Side-chain swaps in a minibinder against a Streptomyces DsbA family protein

The target was a DsbA family protein from an unclassified Streptomyces, and the sequence used may represent a single domain of it.

Target sequence: MSDSTPAAPAVLDLWCELQCPDCHQALTDVHALRAKYGDRLDVRLRHFPLEKHKHAHAAAQAAEEAAAQGKDWPYVEAVLARTADLARTGEPLLIEVARELGLDAEEMDTALIDGRHMLIVDADEAEGKAIGVTGTPTYVIGDERLDGGKSQDGLRERIEEIVDRLLAEQG

The starting design was a helical minibinder of 77 residues: QIFTPAQVKELARKYEDDIVELMKKMMKYKKENAGREVTKEELLKVLLEFVSKMPEKDGRELFNLQREKFIGQALKQ

Computed backbone of the complex, before any changes:
Amino acid sequence: MSDSTPAAPAVLDLWCELQCPDCHQALTDVHALRAKYGDRLDVRLRHFPLEKHKHAHAAAQAAEEAAAQGKDWPYVEAVLARTADLARTGEPLLIEVARELGLDAEEMDTALIDGRHMLIVDADEAEGKAIGVTGTPTYVIGDERLDGGKSQDGLRERIEEIVDRLLAEQG
Amino acid sequence: QIFTPAQVKELARKYEDDIVELMKKMMKYKKENAGREVTKEELLKVLLEFVSKMPEKDGRELFNLQREKFIGQALKQ
């Protein structure tokens, strides 16, 4: 009966903010996990702007606008490659990255002014706090929360173990 | 009633165009009064009038969510 419906992918929530250098380092594991699991794993960006990072909230809003324009992960990765520049420059960098990727940079600038994405970012942050996220990056998959803010041996392997279990439980 | 974070995200997506219009209204109000500082209280009135046209539950939640950060953003512009 349920066989007529494709199995849903396992979901990995990456709680992240774009001024965080450790989130940039996390991209290596994200790429490896996507390569291994393909369509069976959905890695989703969840916003958790840290108060100590002055431009993290604006960068999260910019990521939402980039997603609306069809380039969510390319935008996120481009900004994460430049966390020091973001810290120094702020919104001008966010607009410049949009232009470099061929996005509508004028619309990006407008979106950062009119606050259209503020509630989405705030709601993610509230949810993260409610489930115990205290820093970035944090991985949430199934009923487990894994702190990735420090390089930890075996982190990717632990995530793979959980994904494999979740996928096997669907069968 | 208190909306969950997931419900807030749904609300934000449902009213995205309205949120854009609201900031335009606040910026227009500030431009029309450029000779003086516009107060938070004045912008709260704009917000209240705007959300009063929505279903009561949605309007009340948006007012509560928008009265601090969103108004602060508008005041900076």

The site was mostly helical and centered on target residues L112 to E127. It offered the nonpolar side chains of I113, M118, L119, I120 and A123, set among the acidic D114, D122, D124 and E127 and the basic R116. Target R46, H57 and E64 lay nearby. The binder faced this surface with its first and third helices.

The structures and binding effects described here all came from computation, and none was measured. Each design carried one swap in the binder and was compared with the running best, which at first was the starting design.

1. The swap of R to Q at position 13 was disfavored by the calculation. In the binder's first helix, R13 had lain against target I120, whereas Q13 made no lasting contact with the target. Binder A12 also lost touch with I120, although binder Q73 picked up target M118. Arginine has a long aliphatic stem that can cover a nonpolar neighbor, and glutamine was probably too short to do the same. The swap was dropped.

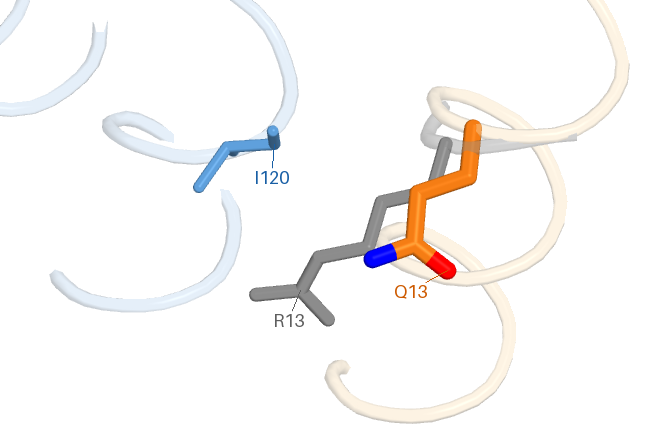
The R to Q swap at position 13 beside target I120, with the old side chain in gray, the new one in orange and the target's residues in blue. The close-ups each come from a single predicted structure, whose polar contacts are dashed; the text counts only contacts that most of the models share.

2. Changing Q to S at position 66 left the modelled interaction essentially unchanged. This position in the third helix had rested on target L119, a contact that the small serine did not maintain. Meanwhile binder F70 came to rest on target M118 and L119. The aromatic ring may have made up for what the glutamine had supplied, so that losing a contact carried no clear cost. The starting design remained the running best.

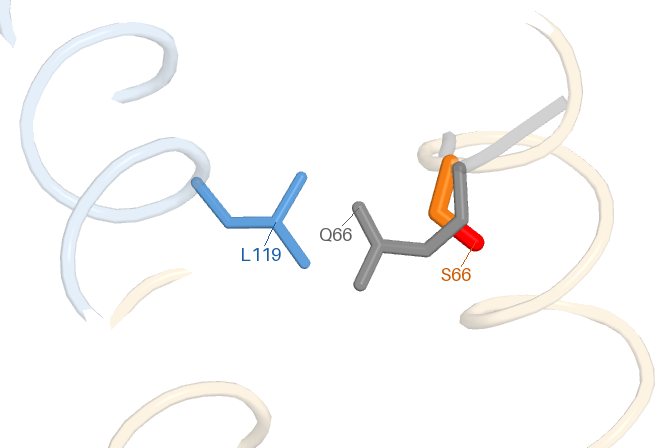
The Q to S swap at position 66, shown with target L119.

3. With Q to R at position 73, the design was predicted to bind more weakly. Binder Q73, in the third helix, had formed hydrogen bonds to the backbone of target L112 and I113. Arginine kept the bond to L112 and leaned on target M118, but gave up the bond to I113. Elsewhere, binder K69 no longer packed against target D122, and binder E16 came close to the like-charged target E65. Backbone groups are held in fixed positions, and the compact amide of glutamine probably matched their geometry better than the longer arginine could. Q73 was retained.

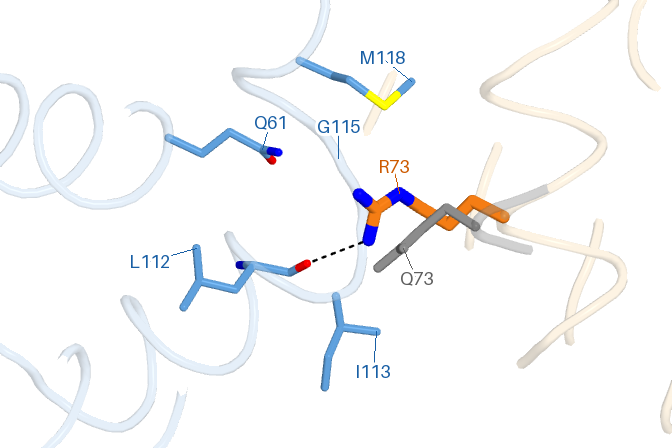
The Q to R swap at position 73, shown with target Q61, L112, I113, G115 and M118.

4. The design with E to R at position 16 was inferior by the score. Both the old and the new side chain, in the first helix, lay against target R116, so a change of partners did not explain the result. Charge offered a plausible reason, since the swap replaced a negative group with a positive one beside a positive target residue. The glutamate stayed.

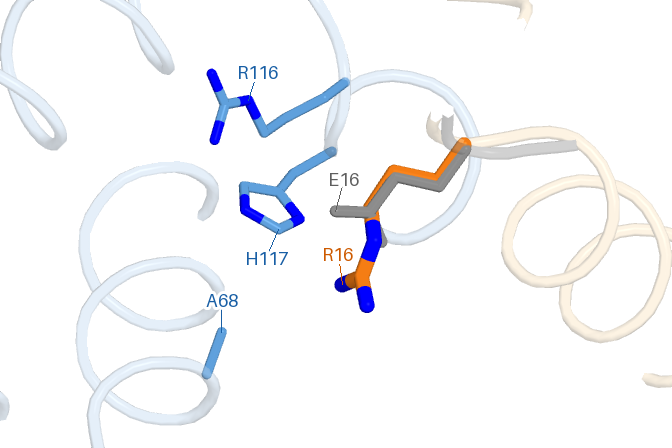
The E to R swap at position 16, shown with target A68, R116 and H117.

5. Swapping K to A at position 9 was neither favored nor disfavored by the calculation. In the first helix, K9 had formed a salt bridge with target D124 and lain against I120 and A123, but it had also sat near the like-charged target R46. Alanine kept only the contact with A123, and the binder shifted on the target. Binder P5 and A6 gained contacts with target A130 and E127, respectively, while binder V8, E16 and V20 lost theirs with target A123, R116 and D114. Binder E16 also approached the acidic target E64. The new contacts and the relief from R46 may have balanced the losses. The swap was not carried forward.

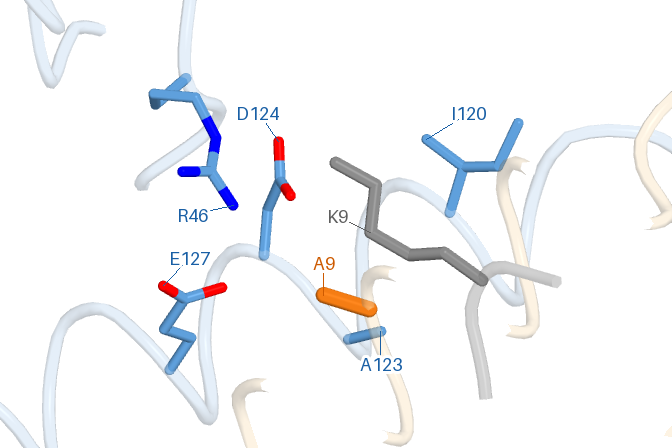
The K to A swap at position 9, shown with target R46, I120, A123, D124 and E127.

6. On swapping Q to K at position 66, the modelled interaction got stronger. Like glutamine, lysine rested on target L119, but its neighbors in the third helix now joined in. Binder L62 and K69 also met L119, and binder F70 met target M118. The first helix gave up some contact, as V8 and K9 left target A123 and A12 left L119. Lysine made no salt bridge here, so the benefit more likely came from its aliphatic stem and from closer seating of the third helix around L119. This design became the running best, and K66 was carried forward.

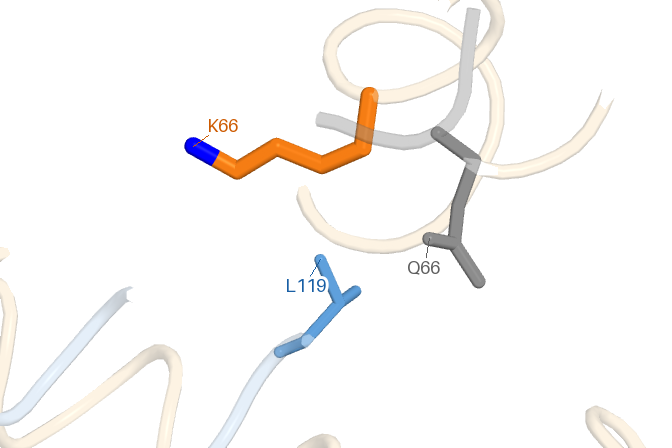
The Q to K swap at position 66, shown with target L119.

7. The swap of E to D at position 42 made no appreciable difference to the score. The position lay in the binder's second helix, and neither side chain engaged the target. Shortening an acidic residue away from the interface, with its charge preserved, gave the target little to respond to. The running best kept E42.

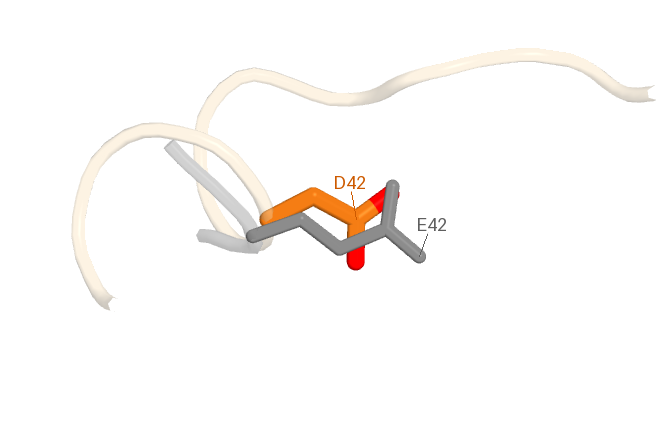
The E to D swap at position 42, with no target residue near enough to be drawn.

8. The design with L to F at position 62 was predicted to bind much more weakly. Phenylalanine, in the third helix, still touched target L119 as leucine had, but binder K69 lost its contact with that residue. The first helix regained the contacts of V8 and K9 with target A123 and of A12 with L119, partly reversing the rearrangement seen in design 6. The larger, rigid ring may have disturbed the seating of the third helix, although the contacts alone did not account for so large a penalty. L62 was kept.

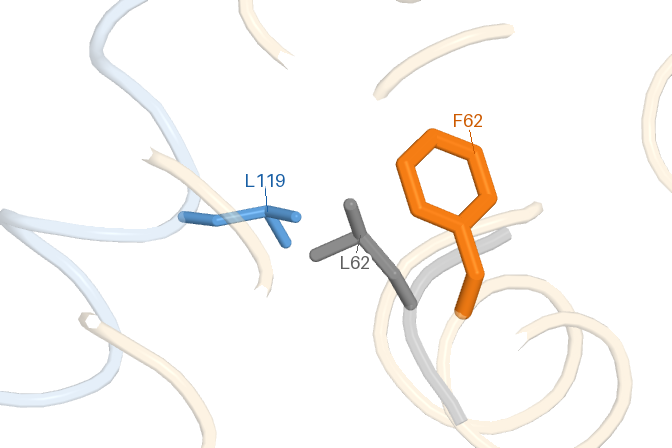
The L to F swap at position 62, shown with target L119.

9. The swap of K to A at position 9, now made in the binder carrying K66, was strongly disfavored by the calculation. The salt bridge to target D124 and the contact with I120 disappeared, as did the proximity to R46, and alanine touched target A123 and E127 instead. Binder P5 traded target A123 for A130, and binder E16 left target R116 for I120, near the like-charged E64. Binder M27 also lost target I113. The same swap had been neutral in design 5, which suggested that the value of K9 depended on the rest of the interface. The arrangement adopted with K66 may have relied more heavily on this anchor. K9 stayed.

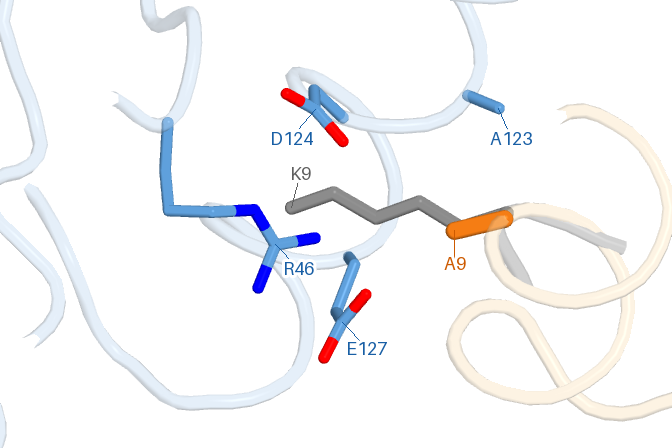
The K to A swap at position 9, with the old binder laid onto the new pose and target R46, A123, D124 and E127 drawn.

10. With L to T at position 62, the modelled interaction got far weaker. Leucine had rested on target L119, but the threonine variant could not be placed on the target with confidence, so its contacts could not be read. Threonine is shorter and more polar than leucine, and its branched β-carbon is less suited to a helix. Taken with design 8, the result suggested that this position needed a nonpolar side chain of about leucine's size and shape. The swap was discarded.

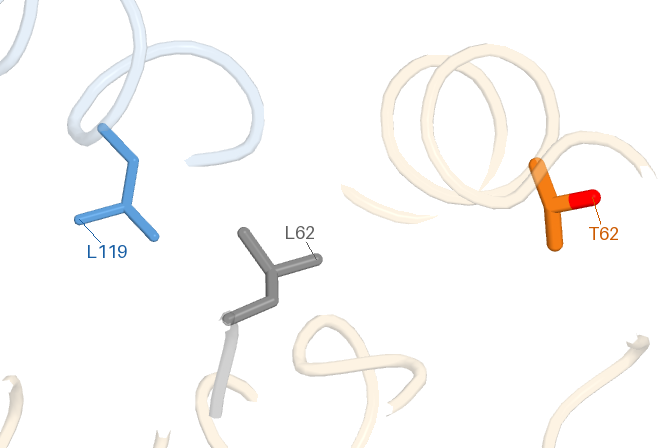
The L to T swap at position 62, with the variant laid onto the earlier design's pose beside target L119.

11. Swapping V to E at position 20 gave a design that was far inferior by the score. Valine, in the first helix, had lain against target R116. Glutamate kept that contact and added a salt bridge to R116, but it also brought its charge close to target E107 and D114. Binder E16 lost R116 and binder P5 lost target A123, while binder K9 and Q73 gained packing against target D124 and G115. Repulsion from the surrounding acids probably outweighed the new ion pair, a reminder that a charge responds to all of its neighbors. V20 was retained.

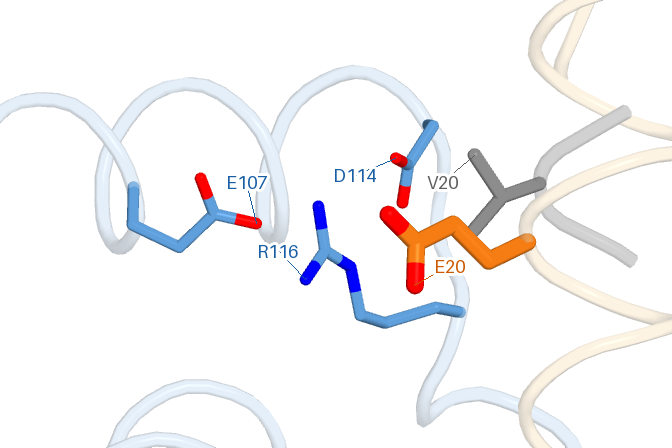
The V to E swap at position 20, shown with target E107, D114 and R116.

12. The calculation heavily disfavored A to Y at position 12. Alanine, in the first helix, had only grazed target L119 and I120, and with tyrosine no reliable binding arrangement emerged. A light contact does not necessarily mean that there is room to fill. The helix probably passed too close to the target here to accommodate an aromatic ring. The running best kept its alanine.

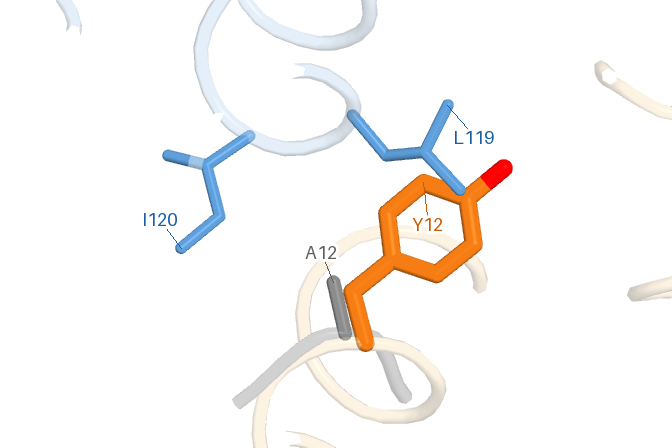
The A to Y swap at position 12, with the variant laid onto the earlier design's pose beside target L119 and I120.

13. The design with D to N at position 18 was predicted to bind more tightly. Neither side chain at this position in the first helix made a lasting contact with the target. Elsewhere, however, binder V8 settled on target A123, A12 on L119 and Q73 on G115. The effect thus appeared to be indirect. Removing a negative charge may have suited the acid-rich site or subtly adjusted the helix, but the contacts did not establish a mechanism. This design, carrying both N18 and K66, became the running best.

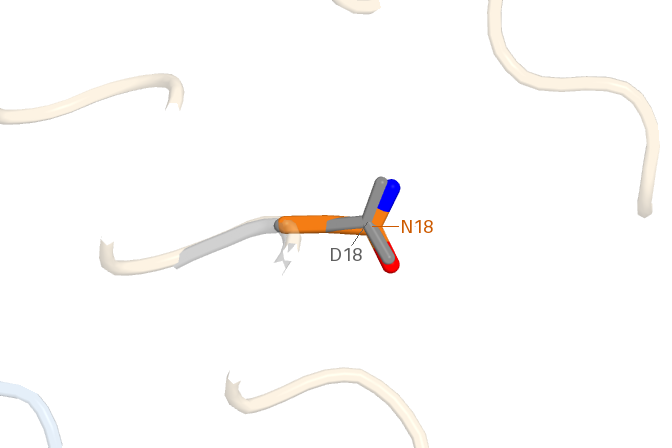
The D to N swap at position 18, with no target residue near enough to be drawn.

14. After the swap of A to I at position 12, the modelled interaction got weaker. Isoleucine touched target I120 as well as L119, which alanine had already reached. Binder K9 gained target A123, and binder K24 formed a salt bridge with target E107. Against this, binder V8, E16 and M27 lost target A123, R116 and I113, respectively, and E16 moved near the like-charged target E64. As with tyrosine, extra bulk seemed to be the problem, here improving local contact while unsettling the rest of the helix. A12 was kept.

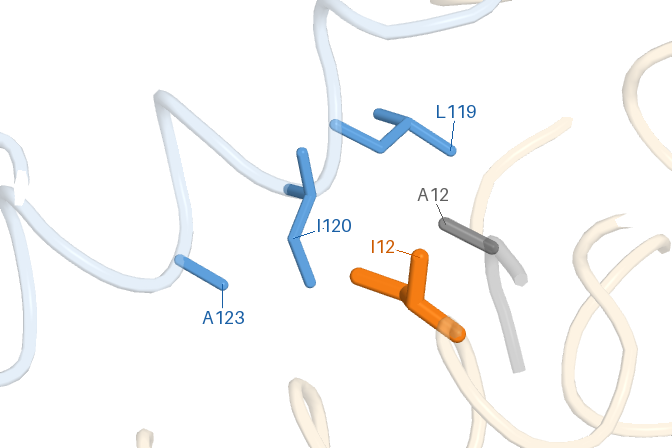
The A to I swap at position 12, shown with target L119, I120 and A123.

15. Changing R to A at position 13 led to much weaker predicted binding. In the running best, R13 both lay against target I120 and formed a salt bridge with target E64. Alanine could offer neither the reach nor the charge, and the position of this variant on the target was left uncertain. Together with design 1, this pointed to a need for a long, basic side chain. The swap was rejected.

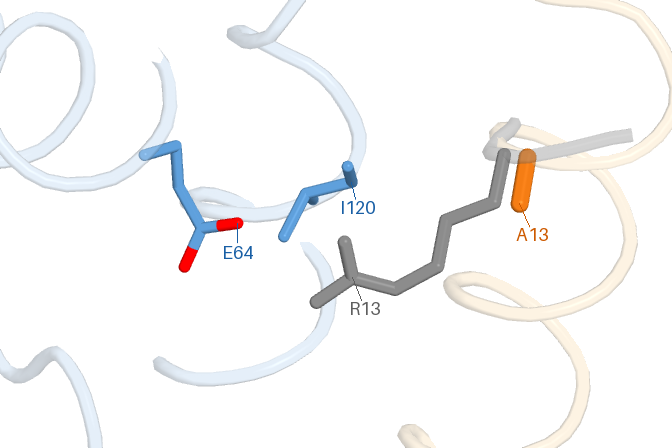
The R to A swap at position 13, with the variant laid onto the earlier design's pose beside target E64 and I120.

The overall best was design 13, which combined Q to K at position 66 with D to N at position 18. It was far superior to the starting design by the score, and its interface was predicted with confidence.

Final sequence: QIFTPAQVKELARKYEDNIVELMKKMMKYKKENAGREVTKEELLKVLLEFVSKMPEKDGRELFNLKREKFIGQALKQ

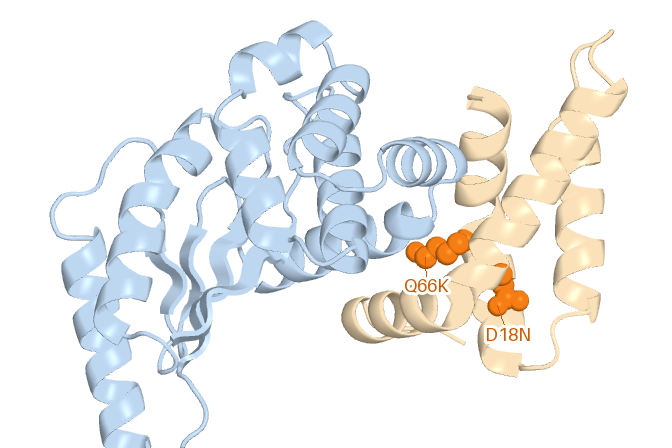
The whole final complex, with the target in pale blue, the binder in pale orange and the side chains that differ from the start as orange spheres.

The predictions favored a binder that enclosed target L119 and I120 between its first and third helices. On the third helix, they favored leucine at position 62 and lysine at 66 against target L119, and glutamine at 73 to hydrogen-bond with the backbone of target L112 and I113. Binder F70 covered target M118 and L119, and binder K69 paired with target D122, although neither position was varied. On the first helix, they favored a small residue at 12, arginine at 13 to reach target I120 and E64, and, once K66 was present, lysine at 9 to pair with target D124. Beside target R116, glutamate was preferred to arginine at binder position 16, and valine to glutamate at 20. Away from direct contact, neutral asparagine was preferred to aspartate at 18.

The changes to avoid, by the same predictions, were added bulk at position 12, an aromatic or small polar residue at 62, shorter neutral side chains at 13, alanine at 9 alongside K66, arginine at 16 or 73, and a negative charge at 20 near target E107 and D114.